# Supplementary Note: Substitutions in a Three-Helix Minibinder Against a Pentapeptide Repeat-Containing Protein

An exposed tyrosine on a loop is the most distinctive residue of this site, and one helix of the binder gathers around it. The target is a pentapeptide repeat-containing protein from Cyanophyceae; proteins of this family typically fold into a regular, ladder-like β-helix. The binder is a small protein of three helices.

Target sequence: MTQIYQTIRGVIPGFSGIRRWLSMVVLVGLIMLSWESWVPTSVWAANFDKENLMGADLSGQDLTQASFTQTNLRKSNLSHADLSGVRLFGAFLVDADLTGANLSFATLDSARLSGANLSDAILEGAFAYNTLLDNVVIDGADFTDVDLSGKMLDALCAVAQGTNSTTGRQTRDTLNCADSSS

Starting binder sequence: ESEAMKEFEEKSPERDIFRFKIRKLRKEYKENPSEEVKEAIEEALDDMKDVINELVEYRNNAGSDDDKALIKTAIDYFADTYEKLKKLIKQ

The two are predicted to dock like this:
């Protein structure tokens, strides 16, 4: 499992240390790459199983070392988060924002994503046995190698459109939707 | 949280590796049926029986209805997959 390090808004107290560091170093306003490489790497290696994270802002975070089995993530912001390979077994994601999230190879079995925004999300290779996907927004989502039920698949295909900005795959193609000229 | 639920969670990565193996075998057999892949599927079917029995034990000893329901989802996945694979190699 490859770690992808990200900073969580409000979680890293080292922002005051960054100010002191900048006051001591050459006044070079373009050392953005040095700042990025210097910023302490934080990894969400937390077990959030059964926790209540309703409405939490986890956007853009590296969550690949975390666990969310049966976690309440209703109305949470997970947009652009890295959730690849993560256990979301039985998680409550109703009305969650997963725009542009990486859910590749995640386990979403029995998860409830009703009303979630999956626009531009990558679900390649995810397990979604008994997963609720009603009323989801899927524009540009990538469902490559995801096994979906016939009725749920039909409903997704009725609204599938767009192309994933990362994988370049068309959502309709990743669902194997039948083409219709009507 | 019961000891059964802790064991269920600890074994989850191992079950996920097995699920990926099953997915690969099913795809390969659908694309190019061979006796070698059929024998691998038969071995996986036997392994699934052991996994289902283990999961039933976890479910029986789980402490809450929510935990029992979650473990039941895992049982149902393997049971459904077992029947689909058995049907696939008998065609």

The tyrosine is target Tyr129. Around it, the target's loops present further aromatic residues (Phe89, Phe105 and Phe127) among acidic ones (Asp49, Asp109, Asp145 and Asp147). The binder faces them with helices 1 and 3. On helix 1, binder Arg19 forms a salt bridge with target Asp109, and binder Arg23 hydrogen-bonds to the target backbone at Gly125, Ala126 and Asp145. On helix 3, binder Thr73, Asp76, Tyr77 and Asp80 all meet Tyr129, while binder Asp67 pairs with target Lys50.

All structures described here are models, and whether a substitution strengthens, weakens or preserves binding is likewise a computed judgement, not a laboratory measurement. Each round modifies the template, meaning the best design so far.

## 1. Arg19Ile with Asp76Ile

Both substitutions put isoleucine in place of a charged residue. In the template, Arg19 on helix 1 bridges to target Asp109 and lies against Phe127; Asp76 on helix 3 rests on Tyr129.

With Arg19Ile and Asp76Ile, the association of this binder with the target is predicted to deteriorate severely, and the template stands. The model finds no dependable placement for the variant, so its new contacts cannot be read. A likely factor is that isoleucine has no charge with which to answer Asp109, though the pair does not separate the two positions.

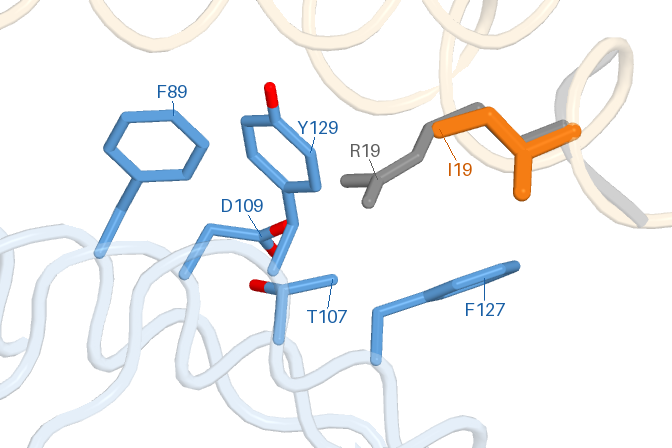
Close-up of Arg19Ile laid onto the earlier design's pose, with the old side chain in gray, the new one in orange and target residues including Asp109, Phe127 and Tyr129 in blue. Dashes in these pictures mark polar contacts in a single prediction; only those that persist from model to model count as bonds in the text.

## 2. Glu9Pro with Asp80Ser

Glu9, early in helix 1, touches target Thr69 but sits near Asp49, a residue of the same charge. Asp80, on helix 3, hydrogen-bonds to Tyr129 and lies against it.

Glu9Pro with Asp80Ser probably impairs binding, by a wide margin in the prediction. The template is retained. Again the binder has no reliably modelled position on the target. Proline fits poorly within a helix, which may contribute, but the shorter serine arrives at the same time and the effects cannot be divided.

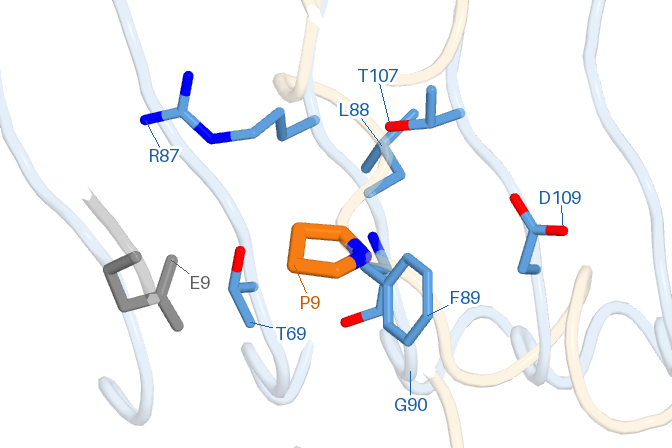
Close-up of Glu9Pro laid onto the earlier design's pose, with target residues including Thr69, Arg87 and Phe89.

## 3. Ala74Leu

Ala74 lies on the target-facing side of helix 3, where its small side chain only grazes target Phe89. Leucine is larger and equally nonpolar.

For Ala74Leu, binding to the target is predicted to be higher, and the substitution enters the template. Leu74 now rests firmly on Phe89. The added nonpolar surface against an aromatic ring is the probable reason.

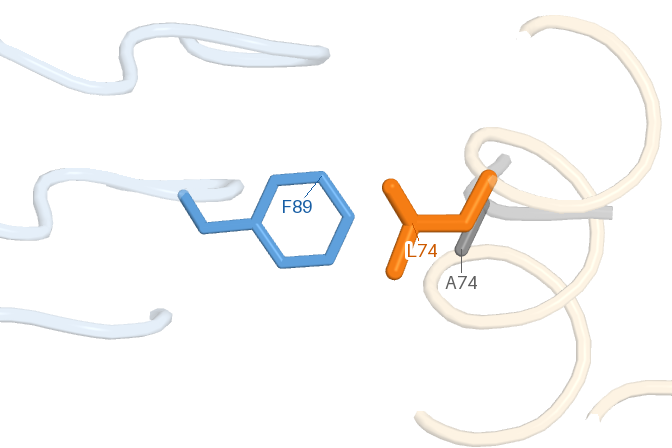
Close-up of Ala74Leu beside target Phe89.

## 4. Glu9Leu with Asp16Asn

Both substitutions remove a negative charge from helix 1. Glu9 is still close to target Asp49, and Asp16 has only marginal contact with target Arg87 and Thr107.

The variant with Glu9Leu and Asp16Asn probably binds more strongly, according to the prediction, and both changes are carried forward. Leu9 lies against Arg87, and its backbone hydrogen-bonds to that residue. Asn16 hydrogen-bonds to Thr107 and touches Phe127. Elsewhere, Arg23 gains a salt bridge with target Asp147, while Phe20 loses its contact with Phe127. Relief of the like-charge approach to Asp49 may help, but the two substitutions share the credit.

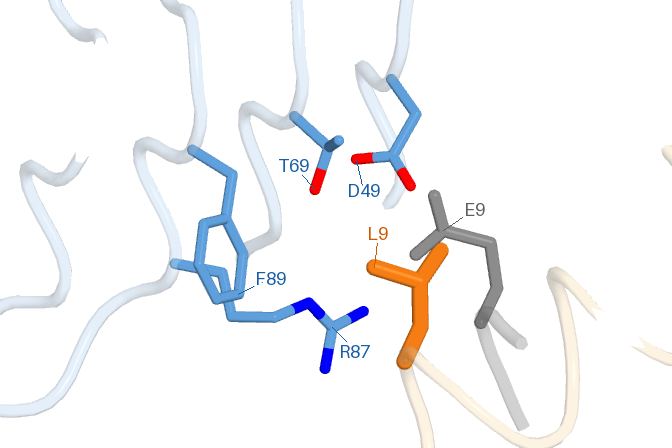
Close-up of Glu9Leu, with target Asp49, Thr69, Arg87 and Phe89.

## 5. Pro13Asn with Phe20Met

Pro13, on helix 1, has no lasting contact with the target. Phe20, further along the same helix, rests on target Phe105.

With Pro13Asn and Phe20Met applied, binding to the target is presumably enhanced, as the model sees it, and both join the template. Met20 reaches Phe127 as well as Phe105, and Asn13 remains clear of the target. Binder Ser12 also settles against Arg87, and Arg23 against Gly125. Methionine's flexible, nonpolar chain may suit the space between two aromatic rings, although any contribution from Asn13 is not isolated.

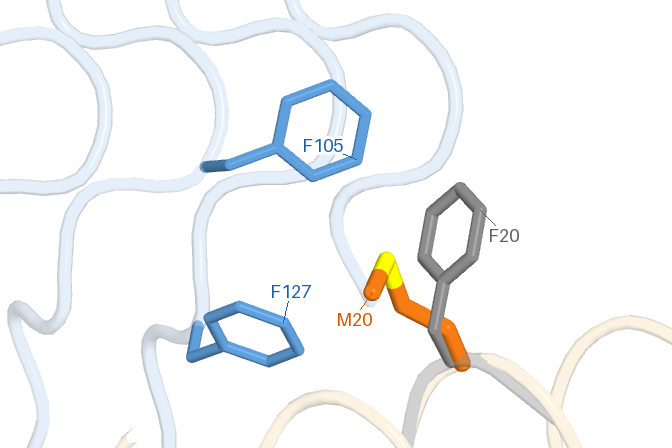
Close-up of Phe20Met, with target Phe105 and Phe127.

## 6. Tyr77Phe with Lys87Glu

Tyr77, on helix 3, stacks its bulk against target Tyr129. Lys87, near the end of that helix, does not contact the target. The first substitution removes a hydroxyl group; the second reverses a charge.

Should the binder carry Tyr77Phe and Lys87Glu, its affinity for the target is predicted to hold steady, so the template is unchanged. Phe77 keeps the contact with Tyr129, and Glu87 touches nothing on the target. The retained aromatic ring plausibly explains the tolerance at position 77.

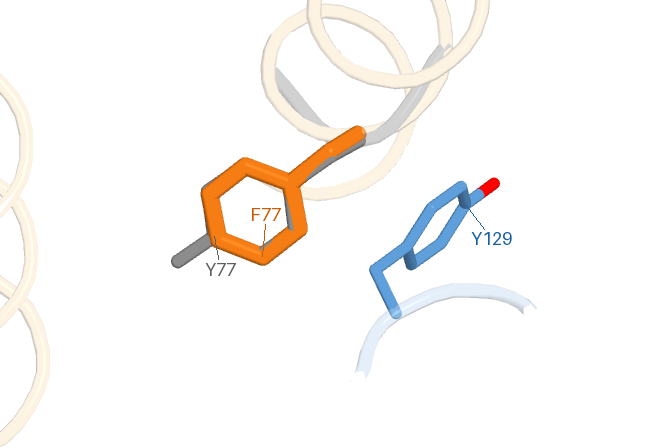
Close-up of Tyr77Phe beside target Tyr129.

## 7. Leu74Gln with Asp80Glu

Leu74 now covers both Phe89 and Asp109 of the target. Asp80 hydrogen-bonds to Tyr129. Glutamine brings polarity to the first position, while glutamate keeps the charge of the second on a longer chain.

With Leu74Gln and Asp80Glu, the association of this binder with the target seems to hold in the prediction, and neither is carried forward. Gln74 stays against Phe89 and hydrogen-bonds to Asp109; Glu80 preserves the bond to Tyr129. The new polar contact may offset the loss of nonpolar surface.

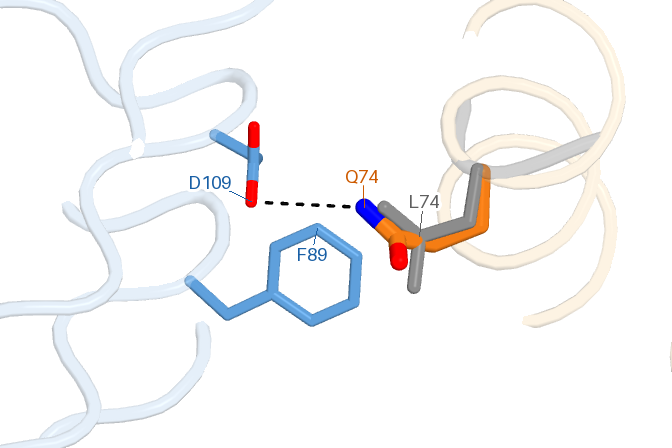
Close-up of Leu74Gln, with target Phe89 and Asp109.

## 8. Phe8Asn with Asp80Met

Phe8, near the start of helix 1, lies against target Phe89. Asp80 again supplies its hydrogen bond to Tyr129.

Phe8Asn with Asp80Met probably impairs binding, the model indicates, and the template stays. Asn8 hardly reaches Phe89, while Met80 exchanges the hydrogen bond for nonpolar contact with Tyr129. The backbone bond from Leu9 to Arg87 is lost too. Replacing an aromatic side chain with a small polar one is a plausible cause, but the role of Met80 remains unresolved.

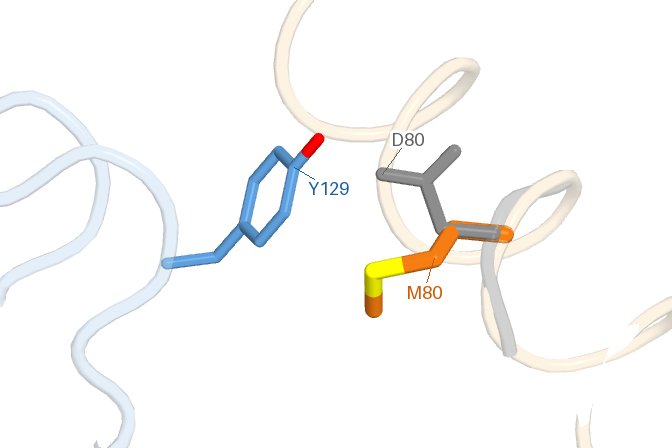
Close-up of Asp80Met beside target Tyr129.

## 9. Asn53Glu with Lys90Ser

Asn53 is on helix 2 and Lys90 is near the end of helix 3. Neither has a lasting contact with the target. One substitution adds a negative charge and the other removes a positive one.

For Asn53Glu with Lys90Ser, binding to the target is predicted to be steady, and the template does not change. Both new residues also stay clear of the target, which probably accounts for the small effect.

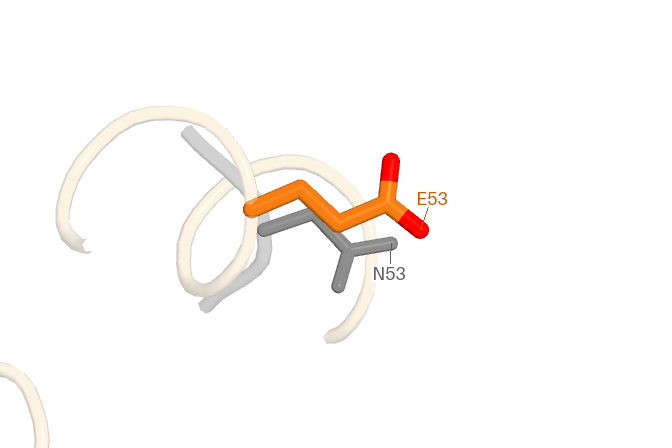
Close-up of Asn53Glu, with no target residue near enough to be drawn.

## 10. Asn16Asp with Ile17Leu

Asn16 hydrogen-bonds to target Thr107 and touches Phe127. Its neighbor Ile17 does not contact the target. The substitutions restore an acid at position 16 and exchange one nonpolar residue for another at 17.

The variant with Asn16Asp and Ile17Leu probably binds less strongly, by the model's estimate, and is set aside. Asp16 has only faint contact with Thr107 and Phe127, and Leu9 loses its hold on Arg87. A new salt bridge from Lys27 to Asp145 does not appear to compensate. A negative charge seems less suitable here than a neutral amide, though Leu17 changes alongside it.

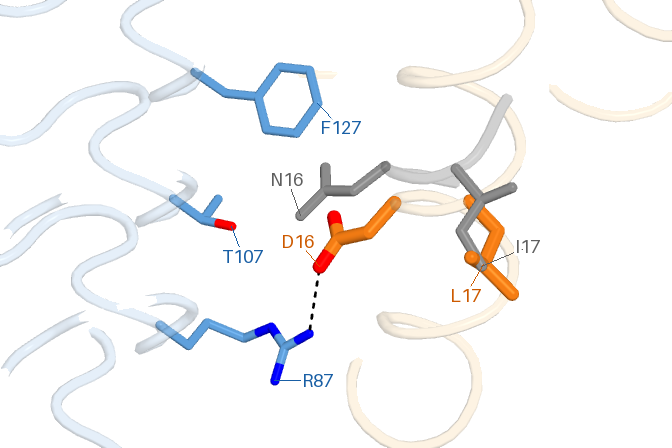
Close-up of Asn16Asp and Ile17Leu, with target Arg87, Thr107 and Phe127.

## 11. Phe8Val

This round tests position 8 alone. Phe8 rests on Phe89; valine is also nonpolar, but smaller and without a ring.

With Phe8Val applied, binding to the target is presumably reduced, and the predicted loss is large. The template keeps Phe8. Val8 has no lasting target contact, and the whole binder shifts. Arg15 moves onto Asp109 and Phe127, while Asn16 loses its bond to Thr107. Valine is probably too small to replace the phenylalanine.

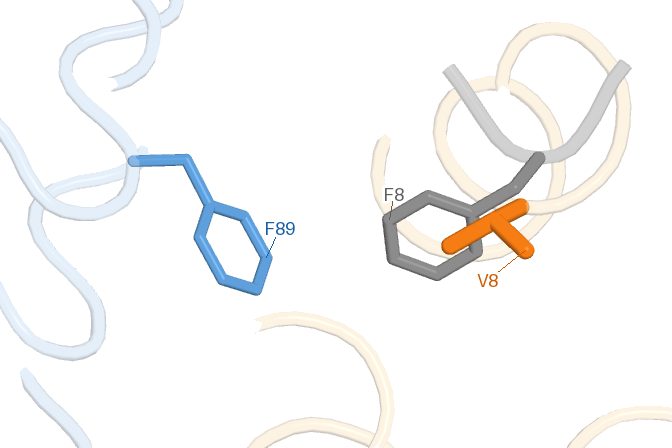
Close-up of Phe8Val beside target Phe89.

## 12. Asp66Glu

Asp66, on helix 3, lies at the margin of the interface, with slight contact to target Gln70. Glutamate has the same charge and a somewhat longer chain.

Should the binder carry Asp66Glu, its affinity for the target is expected to hold steady, and the template remains as it was. Glu66 makes the same slight contact with Gln70. Conserved charge at a marginal position is the likely explanation.

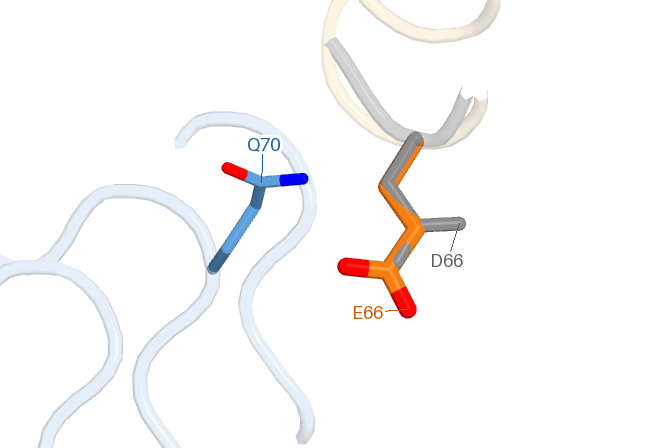
Close-up of Asp66Glu beside target Gln70.

## 13. Arg19Tyr

Arg19 combines a salt bridge to Asp109 with contact against Phe127. Tyrosine offers an aromatic ring but no positive charge.

With Arg19Tyr, the association of this binder with the target seems to deteriorate greatly in the prediction, so Arg19 stays. Tyr19 keeps the contact with Phe127 but has no salt bridge, and Asp80 loses its hydrogen bond to Tyr129. Lost charge pairing with Asp109 is the likely reason.

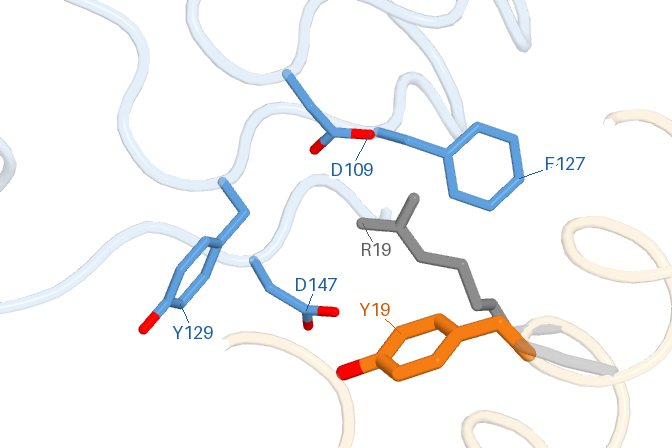
Close-up of Arg19Tyr, with target Asp109, Phe127, Tyr129 and Asp147.

## 14. Phe8Trp with Arg19Phe

Phe8 meets Phe89, and Arg19 meets Asp109 and Phe127. Tryptophan enlarges the first aromatic side chain; phenylalanine replaces the second residue's charge with a ring.

Phe8Trp with Arg19Phe probably impairs binding, and the model predicts a large loss. The template is kept. No trustworthy arrangement on the target emerges, leaving the new contacts unknown. The missing positive charge at position 19 is a plausible contributor; the effect of Trp8 cannot be isolated.

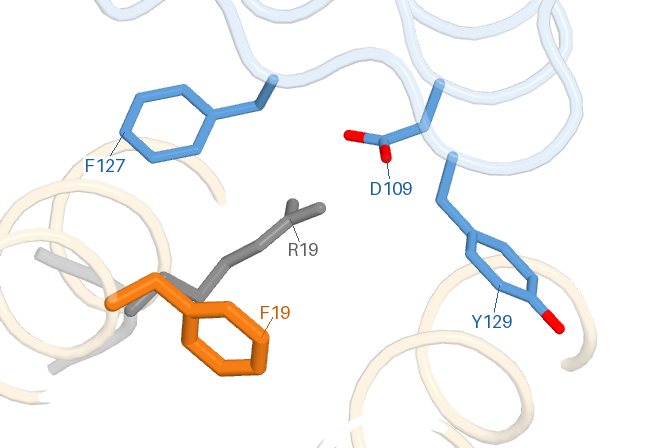
Close-up of Arg19Phe laid onto the earlier design's pose, with target Asp109, Phe127 and Tyr129.

## 15. Phe8Tyr with Tyr77Asp

Phe8 again supplies the contact with Phe89, and Tyr77 the one with Tyr129. The first substitution adds a hydroxyl group; the second replaces a ring with a short acid.

For Phe8Tyr with Tyr77Asp, binding to the target is predicted to be far lower, and the template stands. Tyr8 has little contact with Phe89. Asp77 still touches Tyr129 but sits near target Asp109, where like charges probably repel. The separate costs are unknown.

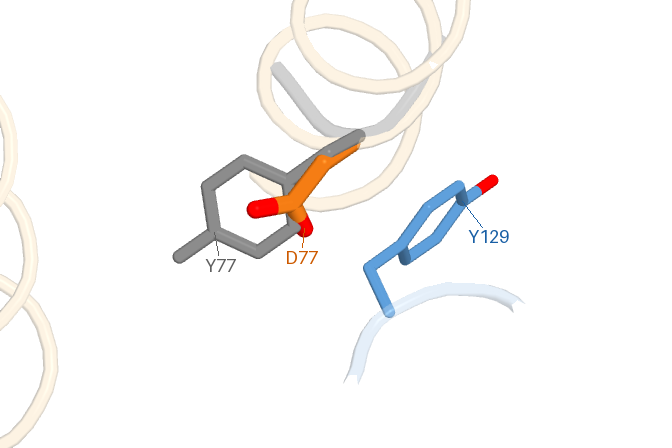
Close-up of Tyr77Asp beside target Tyr129.

## 16. Ser12Asp with Arg23Glu

Ser12 lies against target Arg87. Arg23 hydrogen-bonds to the backbone of Gly125, Ala126 and Asp145, forms a salt bridge with Asp147, and touches Phe127. Both substitutions introduce negative charge.

The variant with Ser12Asp and Arg23Glu probably binds less strongly, the prediction suggests, and is not adopted. Asp12 keeps Arg87 and gains a hydrogen bond to Thr107. Glu23 loses Arg23's contacts and faces Asp147 with the same charge, a likely source of the loss.

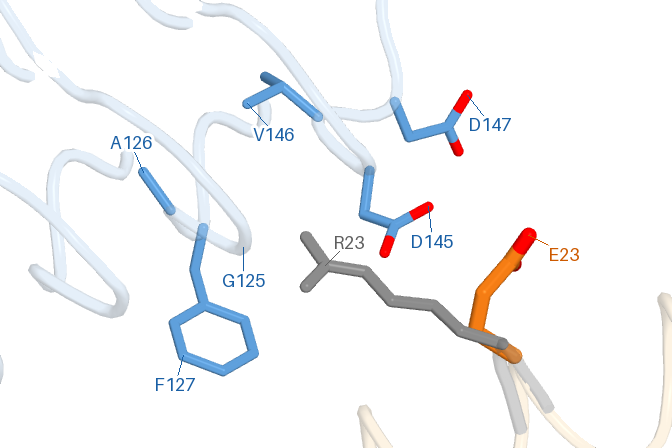
Close-up of Arg23Glu, with target Gly125, Ala126, Phe127, Asp145, Val146 and Asp147.

## The final design

The best design is the template established in round 5. It carries Glu9Leu, Pro13Asn, Asp16Asn, Phe20Met and Ala74Leu, and its predicted binding is far stronger than that of the starting design.

Final binder sequence: ESEAMKEFLEKSNERNIFRMKIRKLRKEYKENPSEEVKEAIEEALDDMKDVINELVEYRNNAGSDDDKALIKTLIDYFADTYEKLKKLIKQ

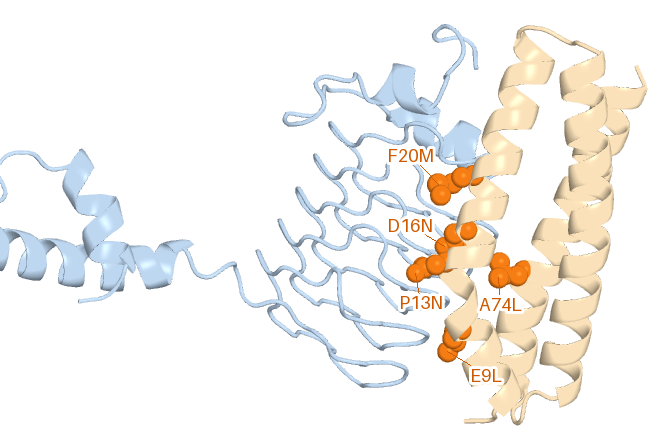
The whole final complex, with the target in pale blue, the binder in pale orange and the side chains that differ from the start shown as orange spheres.

## What this target wants from a binder

The predictions favor a positively charged helix 1 where it meets the target's acidic loops. Arginine at position 19 pairs with Asp109, and an aromatic residue alone does not replace it. Arginine at 23 also appears valuable, although its reversal to glutamate was tested only together with a change at 12.

Position 8 favors phenylalanine against Phe89. Valine is clearly poorer by itself; asparagine, tryptophan and tyrosine also accompany losses, but always beside another change. Position 74 favors leucine over alanine, and glutamine appears tolerable. Leucine at 9, asparagine at 16 and methionine at 20 belong to favorable combinations, so their individual shares remain uncertain.

Around Tyr129, the predictions favor an aromatic ring at 77 and accept either acid at 80. Asp67, Leu70 and Thr73 contact the target throughout the final interface but were never varied. The main things to avoid are added negative charge facing the target's aspartates, loss of Arg19, and shrinking Phe8. Residues away from the interface, such as 53, 87 and 90, appear to offer little leverage.